The target is a 4-vinyl reductase 4VR domain-containing protein from unclassified Theionarchaea, and the sequence used may be a single domain of it.

Target sequence: MSADMNEPRIPSWLWRIVLKSSTDNIGERGTRTVLRRSGLEHYSGVTPKDDDTPSVSVNEFSQYILALFDIFGENGARPILLRAGKIGFTFAYDRMPPTIKVASKMLRILPEKKRVVTVVSEFSKAFNETLSTAGSVTEEEGKVVVEIPDCPHCRGFSTETPACYVEIGLLSQLIEAAVGSGYTVKETKCVATGDPVCRFEIEKSQS

Its site is a largely helical hydrophobic patch with a charged rim, and the binder is a 72-residue minibinder.

Starting design: RSERDEERLEFAYNITLDLFRKVLRELRDDGDPDDLREFKEYVREFRRVVDPERDRFRGFGDLLDELMDEFD

Predicted complex (target, then binder):
């Protein structure tokens, strides 16, 4: 067996939030069906711990997401995954020590655009360390761009449209915490659609 | 304190240091006196909220003292 003992795992608090978001939207029976389809039936009726212990692997997480898309379509999967990402960021941020809250307020000294680049860069560093990825952050024509090659979220399946809604939710909530409303986060390239990277574009809303 | 609490504190320490350094770089390049004054207030606020854990992060406090001295 070629199992990678170093394969990254999703923190239990995030997995718990994904399952709760599922159940809130499609019910316990719907969640159980998705878990069965993705080979995770042992989580049926189980509430993961609300802590940082490792839970499902990145590959298992990707299969759960695929099963959501297969059973409920993009219209059914999107709100579940976006909500999970937004709640996930808020949960993680609220549990951080007061030193982070002081530093976050200090960022108001920076011009707004640099503040966005700064918080997205710090988020990308944390993501890279947790999931062993090589994500990068750049600025292009007034946009902040995040690119994640070989993205662990979606590398195990194929879809017609970008699938990384948990990441969009996380980034959206990060940006809202840093500068308030008025920015959009779009995934314009995705490994699941055959691109070499997952690409997220962050820019100020024009409407 | 649990091991996870200590890991969370160290994570926050490293992020906080990175953020203070980035803002300091901007102030050295393009800052005005009002921004510098505000930065000093945030350094003071940080020191207030970190006091219970000061011994564990003593090197970080020394670095902040060095950063503050650059503006005097």
């Amino acid at each position: 067996m070629s199992a990678d003992m170093n394969e990254p795992r999703i923190p239990s608090w995030l997995w718990r939030i994904v399952l709760k978001s599922s159940t809130d939207n499609i019910g316990e029976r719907g969640t159980r069906t998705v878990l069965r389809r993705s080979g995770l039936e042992h989580y049926s009726g189980v509430t993961p711990k609300d802590d940082d212990t490792p839970s499902v692997s990145v590959n298992e997480f990707s299969q759960y997401i695929l099963a959501l898309f297969d059973i409920f379509g993009e219209n059914g999967a999107r709100p579940i995954l976006l909500r999970a990402g937004k709640i996930g960021f808020t949960f993680a941020y609220d549990r951080m020590p007061p030193t982070i809250k002081v530093a976050s307020k200090m960022l108001r000294i920076l011009p707004e655009k640099k503040r966005v680049v700064t918080v997205v860069s710090e988020f990308s560093k944390a993501f890279n360390e947790t999931l062993s990825t090589a994500g990068s952050v750049t600025e292009e024509e007034g946009k902040v761009v995040v690119e994640i090659p070989d993205c662990p979220h979606c590398r195990g399946f194929s879809t017609e449209t970008p699938a990384c809604y948990v990441e969009i939710g996380l980034l959206s909530q990060l940006i809202e915490a840093a500068v308030g409303s008025g920015y959009t986060v779009k995934e314009t390239k995705c490994v699941a659609t055959g691109d070499p990277v997952c690409r997220f574009e962050i820019e100020k809303s024009q409407s | 304190r649990s091991e996870r609490d200590e890991e969370r504190l160290e994570f926050a320490y490293n992020i906080t240091l990175d953020l203070f350094r980035k803002v300091l770089r901007e102030l050295r390049d393009d800052g005005d006196p009002d921004d510098l004054r505000e930065f000093k207030e945030y350094v003071r606020e940080f020191r207030r909220v970190v006091d219970p854990e000061r011994d564990r992060f003593r090197g970080f406090g020394d670095l902040l003292d060095e950063l503050m001295d650059e503006f005097d």

The binder's first two helices cover target Pro97, Thr99, Ile100, Ala103, Met106, Ile109 and their neighbours, while target Asp52, Lys114, Glu122 and Lys125 form salt bridges at the edges. All structures and binding effects here are computed, not measured. Each round mutates the binder, starting from the running best.

## Round 1: Arg8 and Phe39

With aspartate in place of Arg8 and tryptophan in place of Phe39, the design is predicted to bind far worse. Arg8, on helix 1, pairs with target Asp52, which aspartate would probably repel. Phe39, on helix 2, rests against target Met106 and Ile109, where tryptophan may be too bulky. No reliable pose emerges to test either idea.

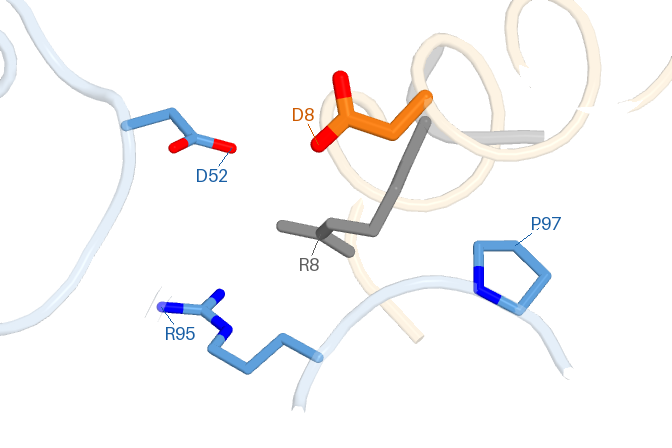
Aspartate in place of Arg8, overlaid on the earlier pose near target Asp52, Arg95 and Pro97, with the old side chain gray, the new one orange and target residues blue. Each close-up shows one of several predicted models, with close polar atoms joined by dashes; the description keeps to bonds found in a majority of the models.

## Round 2: Ile15 and Phe39

Asparagine in place of Ile15, with methionine in place of Phe39, is predicted to be strongly deleterious. The binder's placement becomes uncertain. A polar amide is plausibly a poor substitute for Ile15 against target Ile100, though losing the ring at position 39 could also contribute.

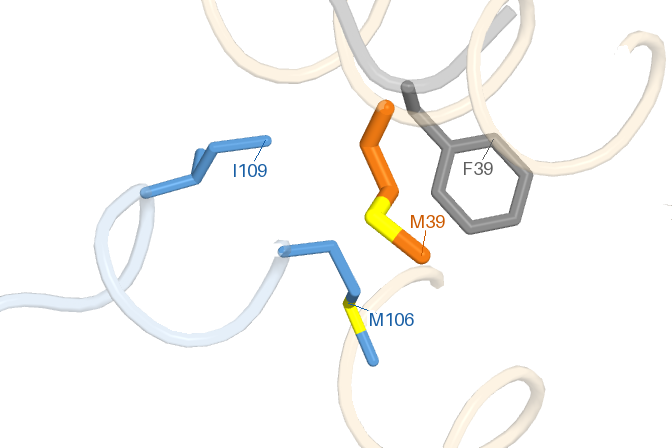
Methionine in place of Phe39, beside target Met106 and Ile109.

## Round 3: Arg8, Leu9, Phe46 and Val49

This round puts methionine in place of Arg8, asparagine in place of Leu9, alanine in place of Phe46 and isoleucine in place of Val49. Predicted affinity is far lower, with no dependable pose. The mutations remove the charge facing target Asp52, make the contact with target Pro97 polar and reshape helix 2 over target Thr99. Their effects cannot be separated here.

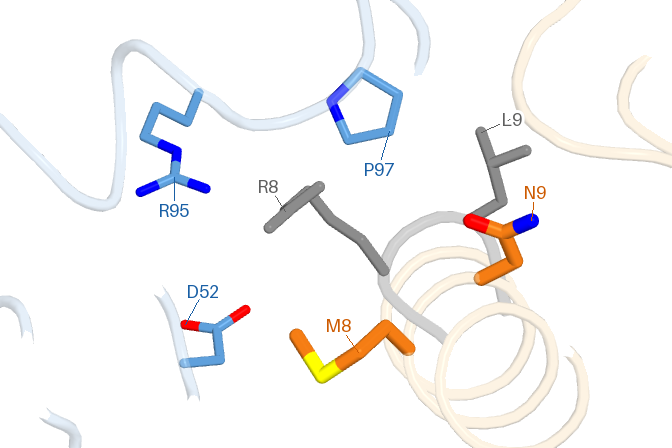
Methionine in place of Arg8 and asparagine in place of Leu9, overlaid on the earlier pose near target Asp52, Arg95 and Pro97.

## Round 4: Phe20 and Tyr42

Glutamate in place of Phe20 and arginine in place of Tyr42 give a design far inferior by the score. Both original rings touch target Met106, and Phe20 also meets target Ala103. Burying charges on this nonpolar surface is probably costly, although the new geometry is unresolved.

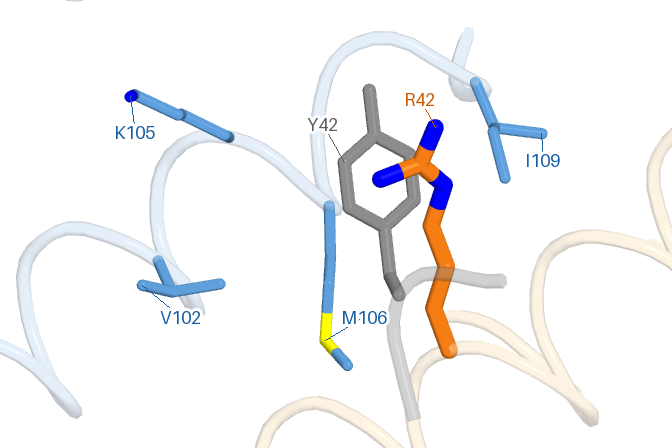
Arginine in place of Tyr42, with target Val102, Lys105, Met106 and Ile109.

## Round 5: Leu9, Val23, Phe39 and Glu45

A variant with phenylalanine in place of Leu9, isoleucine in place of Val23, tryptophan in place of Phe39 and aspartate in place of Glu45 is predicted to bind far worse. It cannot be placed reliably. Each mutation keeps its chemical class, but three add bulk, so crowding at target Pro97 or around target Met106 and Ile109 is a possible cause.

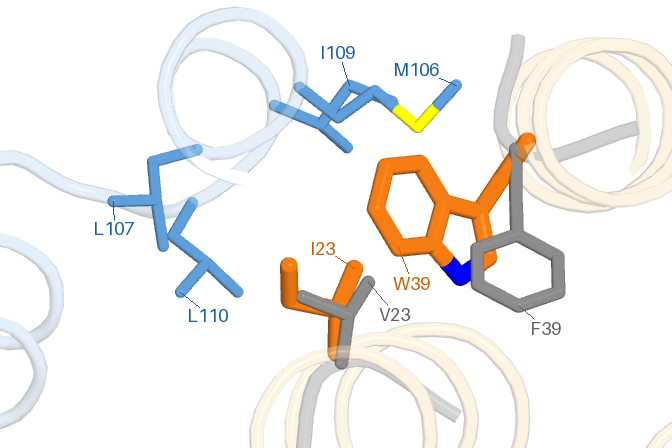
Isoleucine in place of Val23 and tryptophan in place of Phe39, with target Met106, Leu107, Ile109 and Leu110.

## Round 6: Lys22 and Tyr42

Glutamate in place of Lys22, with alanine in place of Tyr42, is predicted to be beneficial, and both enter the running best. Lys22 pairs with target Glu122 but lies near the like charge of target Lys125; glutamate gives up both interactions and rests on target Thr118. Alanine keeps the contact with target Met106 while losing tyrosine's contacts with target Lys105 and Ile109.

Among other shifts, binder Asp35 gains a salt bridge to target Arg108. Removing the large ring may let helix 2 settle differently, but neither mutation is tested alone.

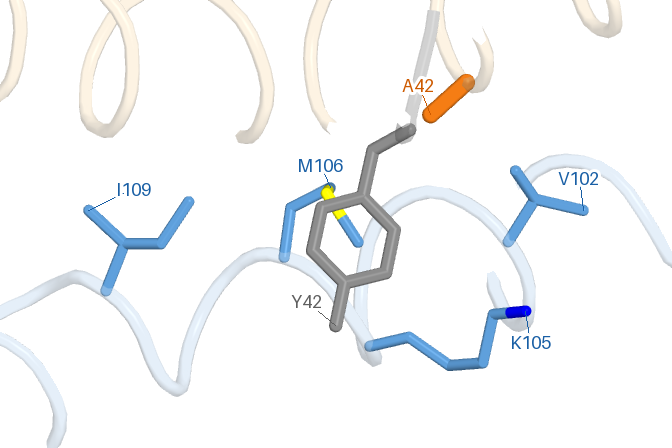
Alanine in place of Tyr42, with target Val102, Lys105, Met106 and Ile109.

## Round 7: Thr16 and Val23

With asparagine in place of Thr16 and serine in place of Val23, predicted affinity is far lower. In the running best, Thr16 hydrogen-bonds to target Thr99 and the backbone of target Ile100, while Val23 nestles among target Met106, Leu107, Ile109 and Leu110. The variant has no clear pose, but asparagine may miss those bonds and serine is probably too small and polar for that cluster.

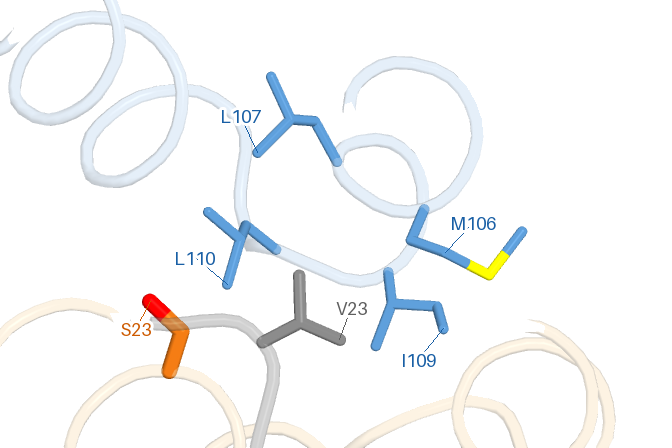
Serine in place of Val23, overlaid on the earlier pose among target Met106, Leu107, Ile109 and Leu110.

## Round 8: Asp18, Leu19, Asp35 and Glu38

Lysine in place of Asp18, glutamine in place of Leu19, glutamate in place of Asp35 and aspartate in place of Glu38 are together predicted to be strongly deleterious. With no trustworthy complex, several causes remain open. Lysine could repel target Lys125, the partner of Asp18. Glutamine brings polarity to target Ala103 and Leu107, and both acids that pair with target Arg108 change length.

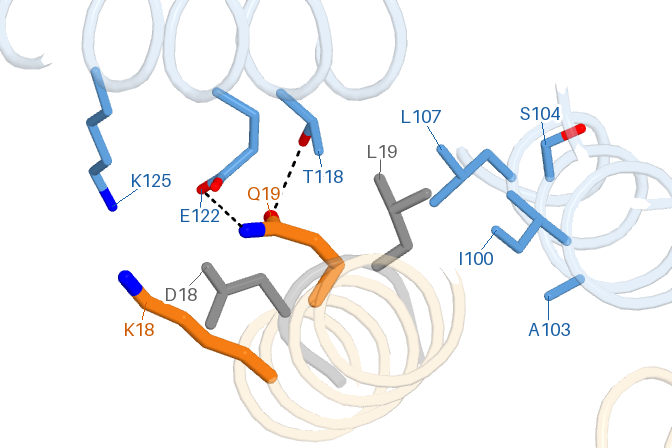
Glutamine in place of Leu19 and lysine in place of Asp18, near target Ala103, Leu107, Glu122 and Lys125.

## Round 9: Tyr13 and Leu19

Glutamine in place of Tyr13 and aspartate in place of Leu19 leave the design far inferior by the score, and its pose in doubt. The ring touching target Thr99 is gone. Aspartate also likely pays to shed water where leucine covers target Ala103 and Leu107.

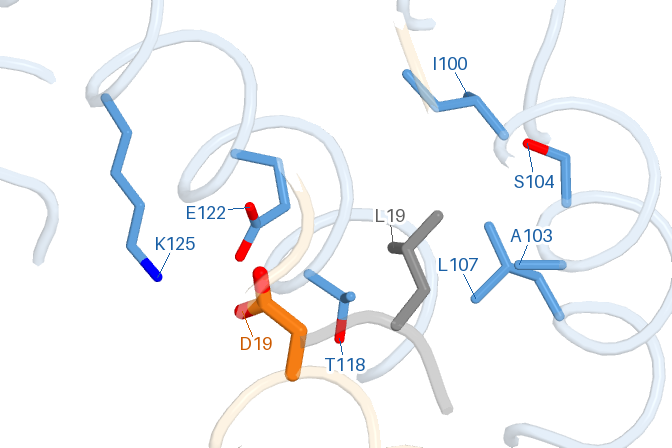
Aspartate in place of Leu19, overlaid on the earlier pose near target Ala103, Leu107 and Glu122.

## Round 10: Asp18 and Glu22

With glutamine in place of Asp18 and tryptophan in place of Glu22, the binder is predicted to bind far worse. Glutamine cannot keep the salt bridge to target Lys125, and tryptophan may not fit beside target Thr118. The modelled complex is too uncertain to distinguish these effects.

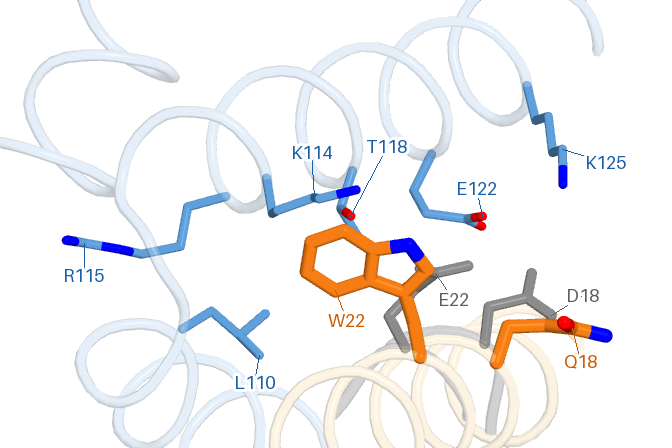
Tryptophan in place of Glu22 and glutamine in place of Asp18, near target Lys114, Thr118, Glu122 and Lys125.

## Round 11: Val23 and Glu26

Tyrosine in place of Val23 and glutamine in place of Glu26 sharply lower predicted affinity. No convincing arrangement is found. Tyrosine probably overfills the space valine occupies, while glutamine lacks the charge that pairs Glu26 with target Lys114.

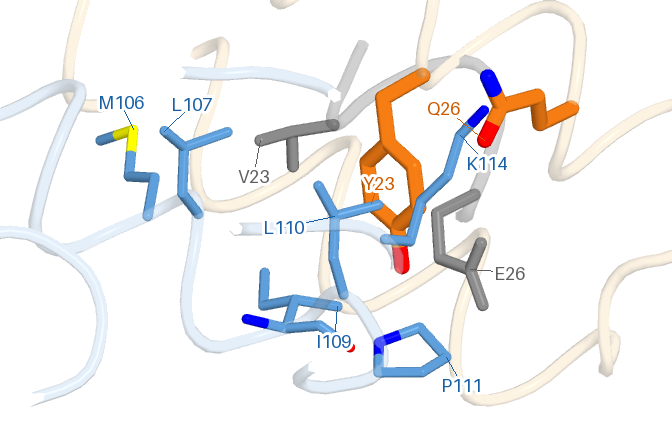
Tyrosine in place of Val23 and glutamine in place of Glu26, with target Met106, Ile109, Leu110 and Lys114.

## Round 12: Arg4, Arg8, Glu45 and Val49

Combining glutamine in place of Arg4, glutamate in place of Arg8, glycine in place of Glu45 and alanine in place of Val49 is predicted to be strongly deleterious. The pose is unreliable. As in round 1, an acid replaces the partner of target Asp52. The smaller helix 2 residues may also lose contact with target Val102 and Thr99.

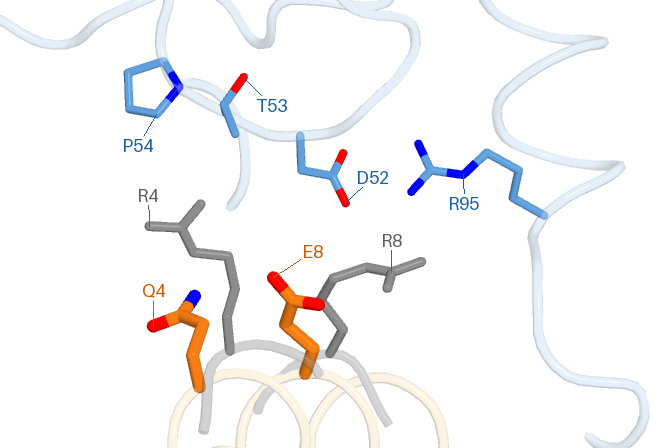
Glutamate in place of Arg8 and glutamine in place of Arg4, with target Asp52, Thr53, Pro54 and Arg95.

## Round 13: Ala12 and Leu19

With glycine in place of Ala12 and isoleucine in place of Leu19, the design is predicted to bind better and becomes the running best. Glycine only grazes target Pro97 and Ile100, where alanine makes fuller contact. Isoleucine keeps leucine's contacts with target Ala103 and Leu107 and, unlike the earlier replacements, stays hydrophobic.

Binder Thr16 now reaches target Ala103, and binder Glu22 moves from target Thr118 to Leu110. Helix 1 may be reseating slightly, but the contacts do not clearly explain the gain.

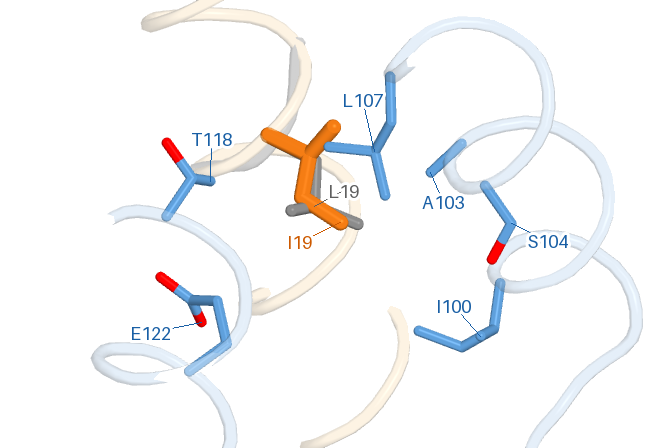
Isoleucine in place of Leu19, near target Ile100, Ala103, Leu107 and Glu122.

## Round 14: Arg4, Phe11, Tyr13 and Asp18

Glycine in place of Arg4, leucine in place of Phe11, arginine in place of Tyr13 and asparagine in place of Asp18 give lower predicted affinity. Positions 4 and 13 now only brush target Asp52 and Thr99, respectively. Leucine keeps target Ala126 and gains target Met96, but loses target Lys125 and Glu129. Asparagine trades the salt bridge with target Lys125 for a hydrogen bond to target Glu122. Several small losses may be adding up.

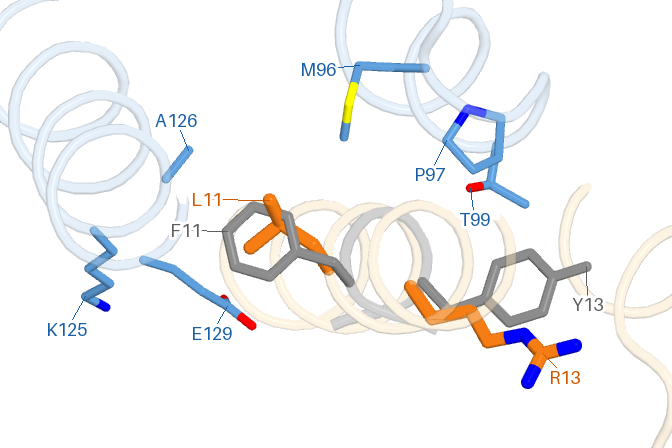
Leucine in place of Phe11 and arginine in place of Tyr13, near target Met96, Thr99, Lys125, Ala126 and Glu129.

## Round 15: Glu7, Asp30, Phe46 and Val49

A design with arginine in place of Glu7, threonine in place of Asp30, alanine in place of Phe46 and isoleucine in place of Val49 is superior by the score, and all four carry forward. Arg7 forms a salt bridge with target Glu129, whereas Glu7 has no stable partner. Position 30 makes no lasting contact either way. Ala46 still touches target Thr99, as binder Phe60 on helix 3 now does, and Ile49 adds target Pro98.

The two helix 2 mutations also appear in round 3. This suggests that the loss there comes from positions 8 and 9, although the backgrounds differ.

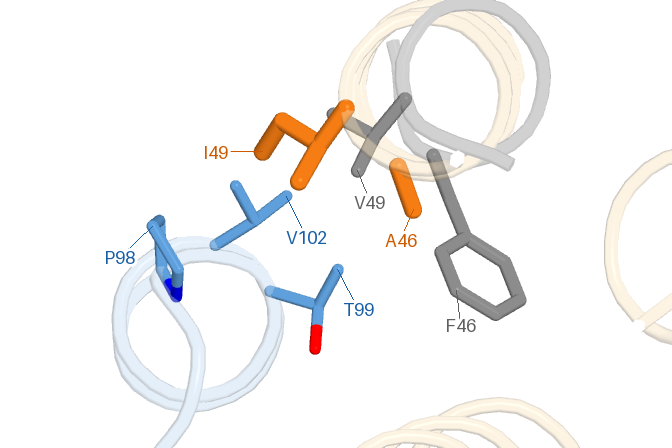
Isoleucine in place of Val49 and alanine in place of Phe46, with target Pro98, Thr99 and Val102.

## Round 16: Val23 and Glu45

Alanine in place of Val23, with aspartate in place of Glu45, is predicted to be deleterious, so the running best stands. Alanine scarcely reaches target Met106, Ile109 and Leu110, all of which valine contacts. Aspartate still touches target Val102, so lost packing at position 23 is the likelier cause.

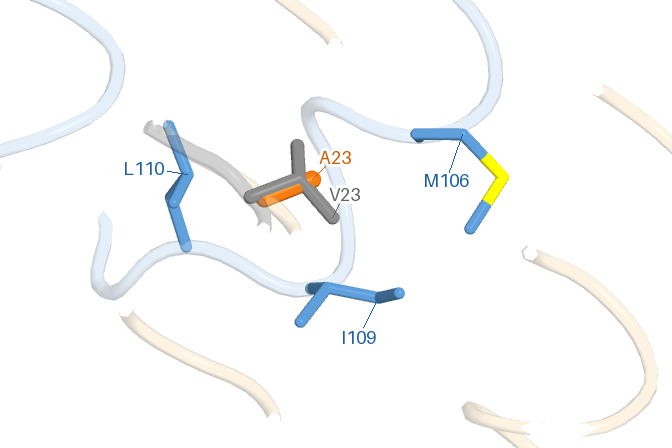
Alanine in place of Val23, with target Met106, Ile109 and Leu110.

## The resulting design

The round 15 design is the overall best and is predicted to bind far better than the start, with a confidently modelled interface. It combines the mutations of rounds 6, 13 and 15.

Final design: RSERDERRLEFGYNITLDIFREVLRELRDTGDPDDLREFKEAVREARRIVDPERDRFRGFGDLLDELMDEFD

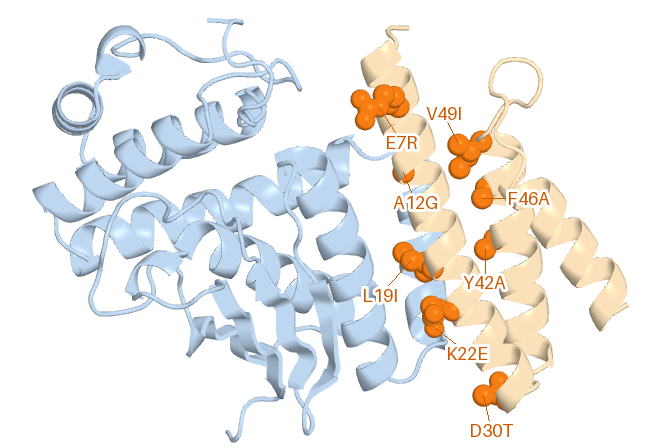
The whole final complex, with the target pale blue, the binder pale orange and side chains that differ from the start as orange spheres.

The predictions favor a binder that lays closely sized hydrophobic side chains along helix 1: Ile15 on target Ile100, Ile19 on target Ala103 and Leu107, Phe20 on target Val102 and Ala103, and Val23 among target Met106, Ile109 and Leu110. Binder Leu9 and Phe11 extend this face, and binder Thr16 hydrogen-bonds to target Thr99. On helix 2, Phe39 covers target Met106 and Ile49 covers target Pro98, while alanine suffices at positions 42 and 46.

At the rim they favor complementary charges: binder Arg7 and Arg8 opposite target Glu129 and Asp52, binder Asp18 and Glu26 opposite target Lys125 and Lys114, and binder Asp35 and Glu38 opposite target Arg108.

Because every round combines mutations, rules for single positions remain inferences. Within that limit, the predictions argue against polar or charged residues at binder positions 15, 19 and 20, anything larger or smaller than valine at 23, tryptophan at 22 or 39, and neutralizing or reversing the charges at 8, 18 and 26.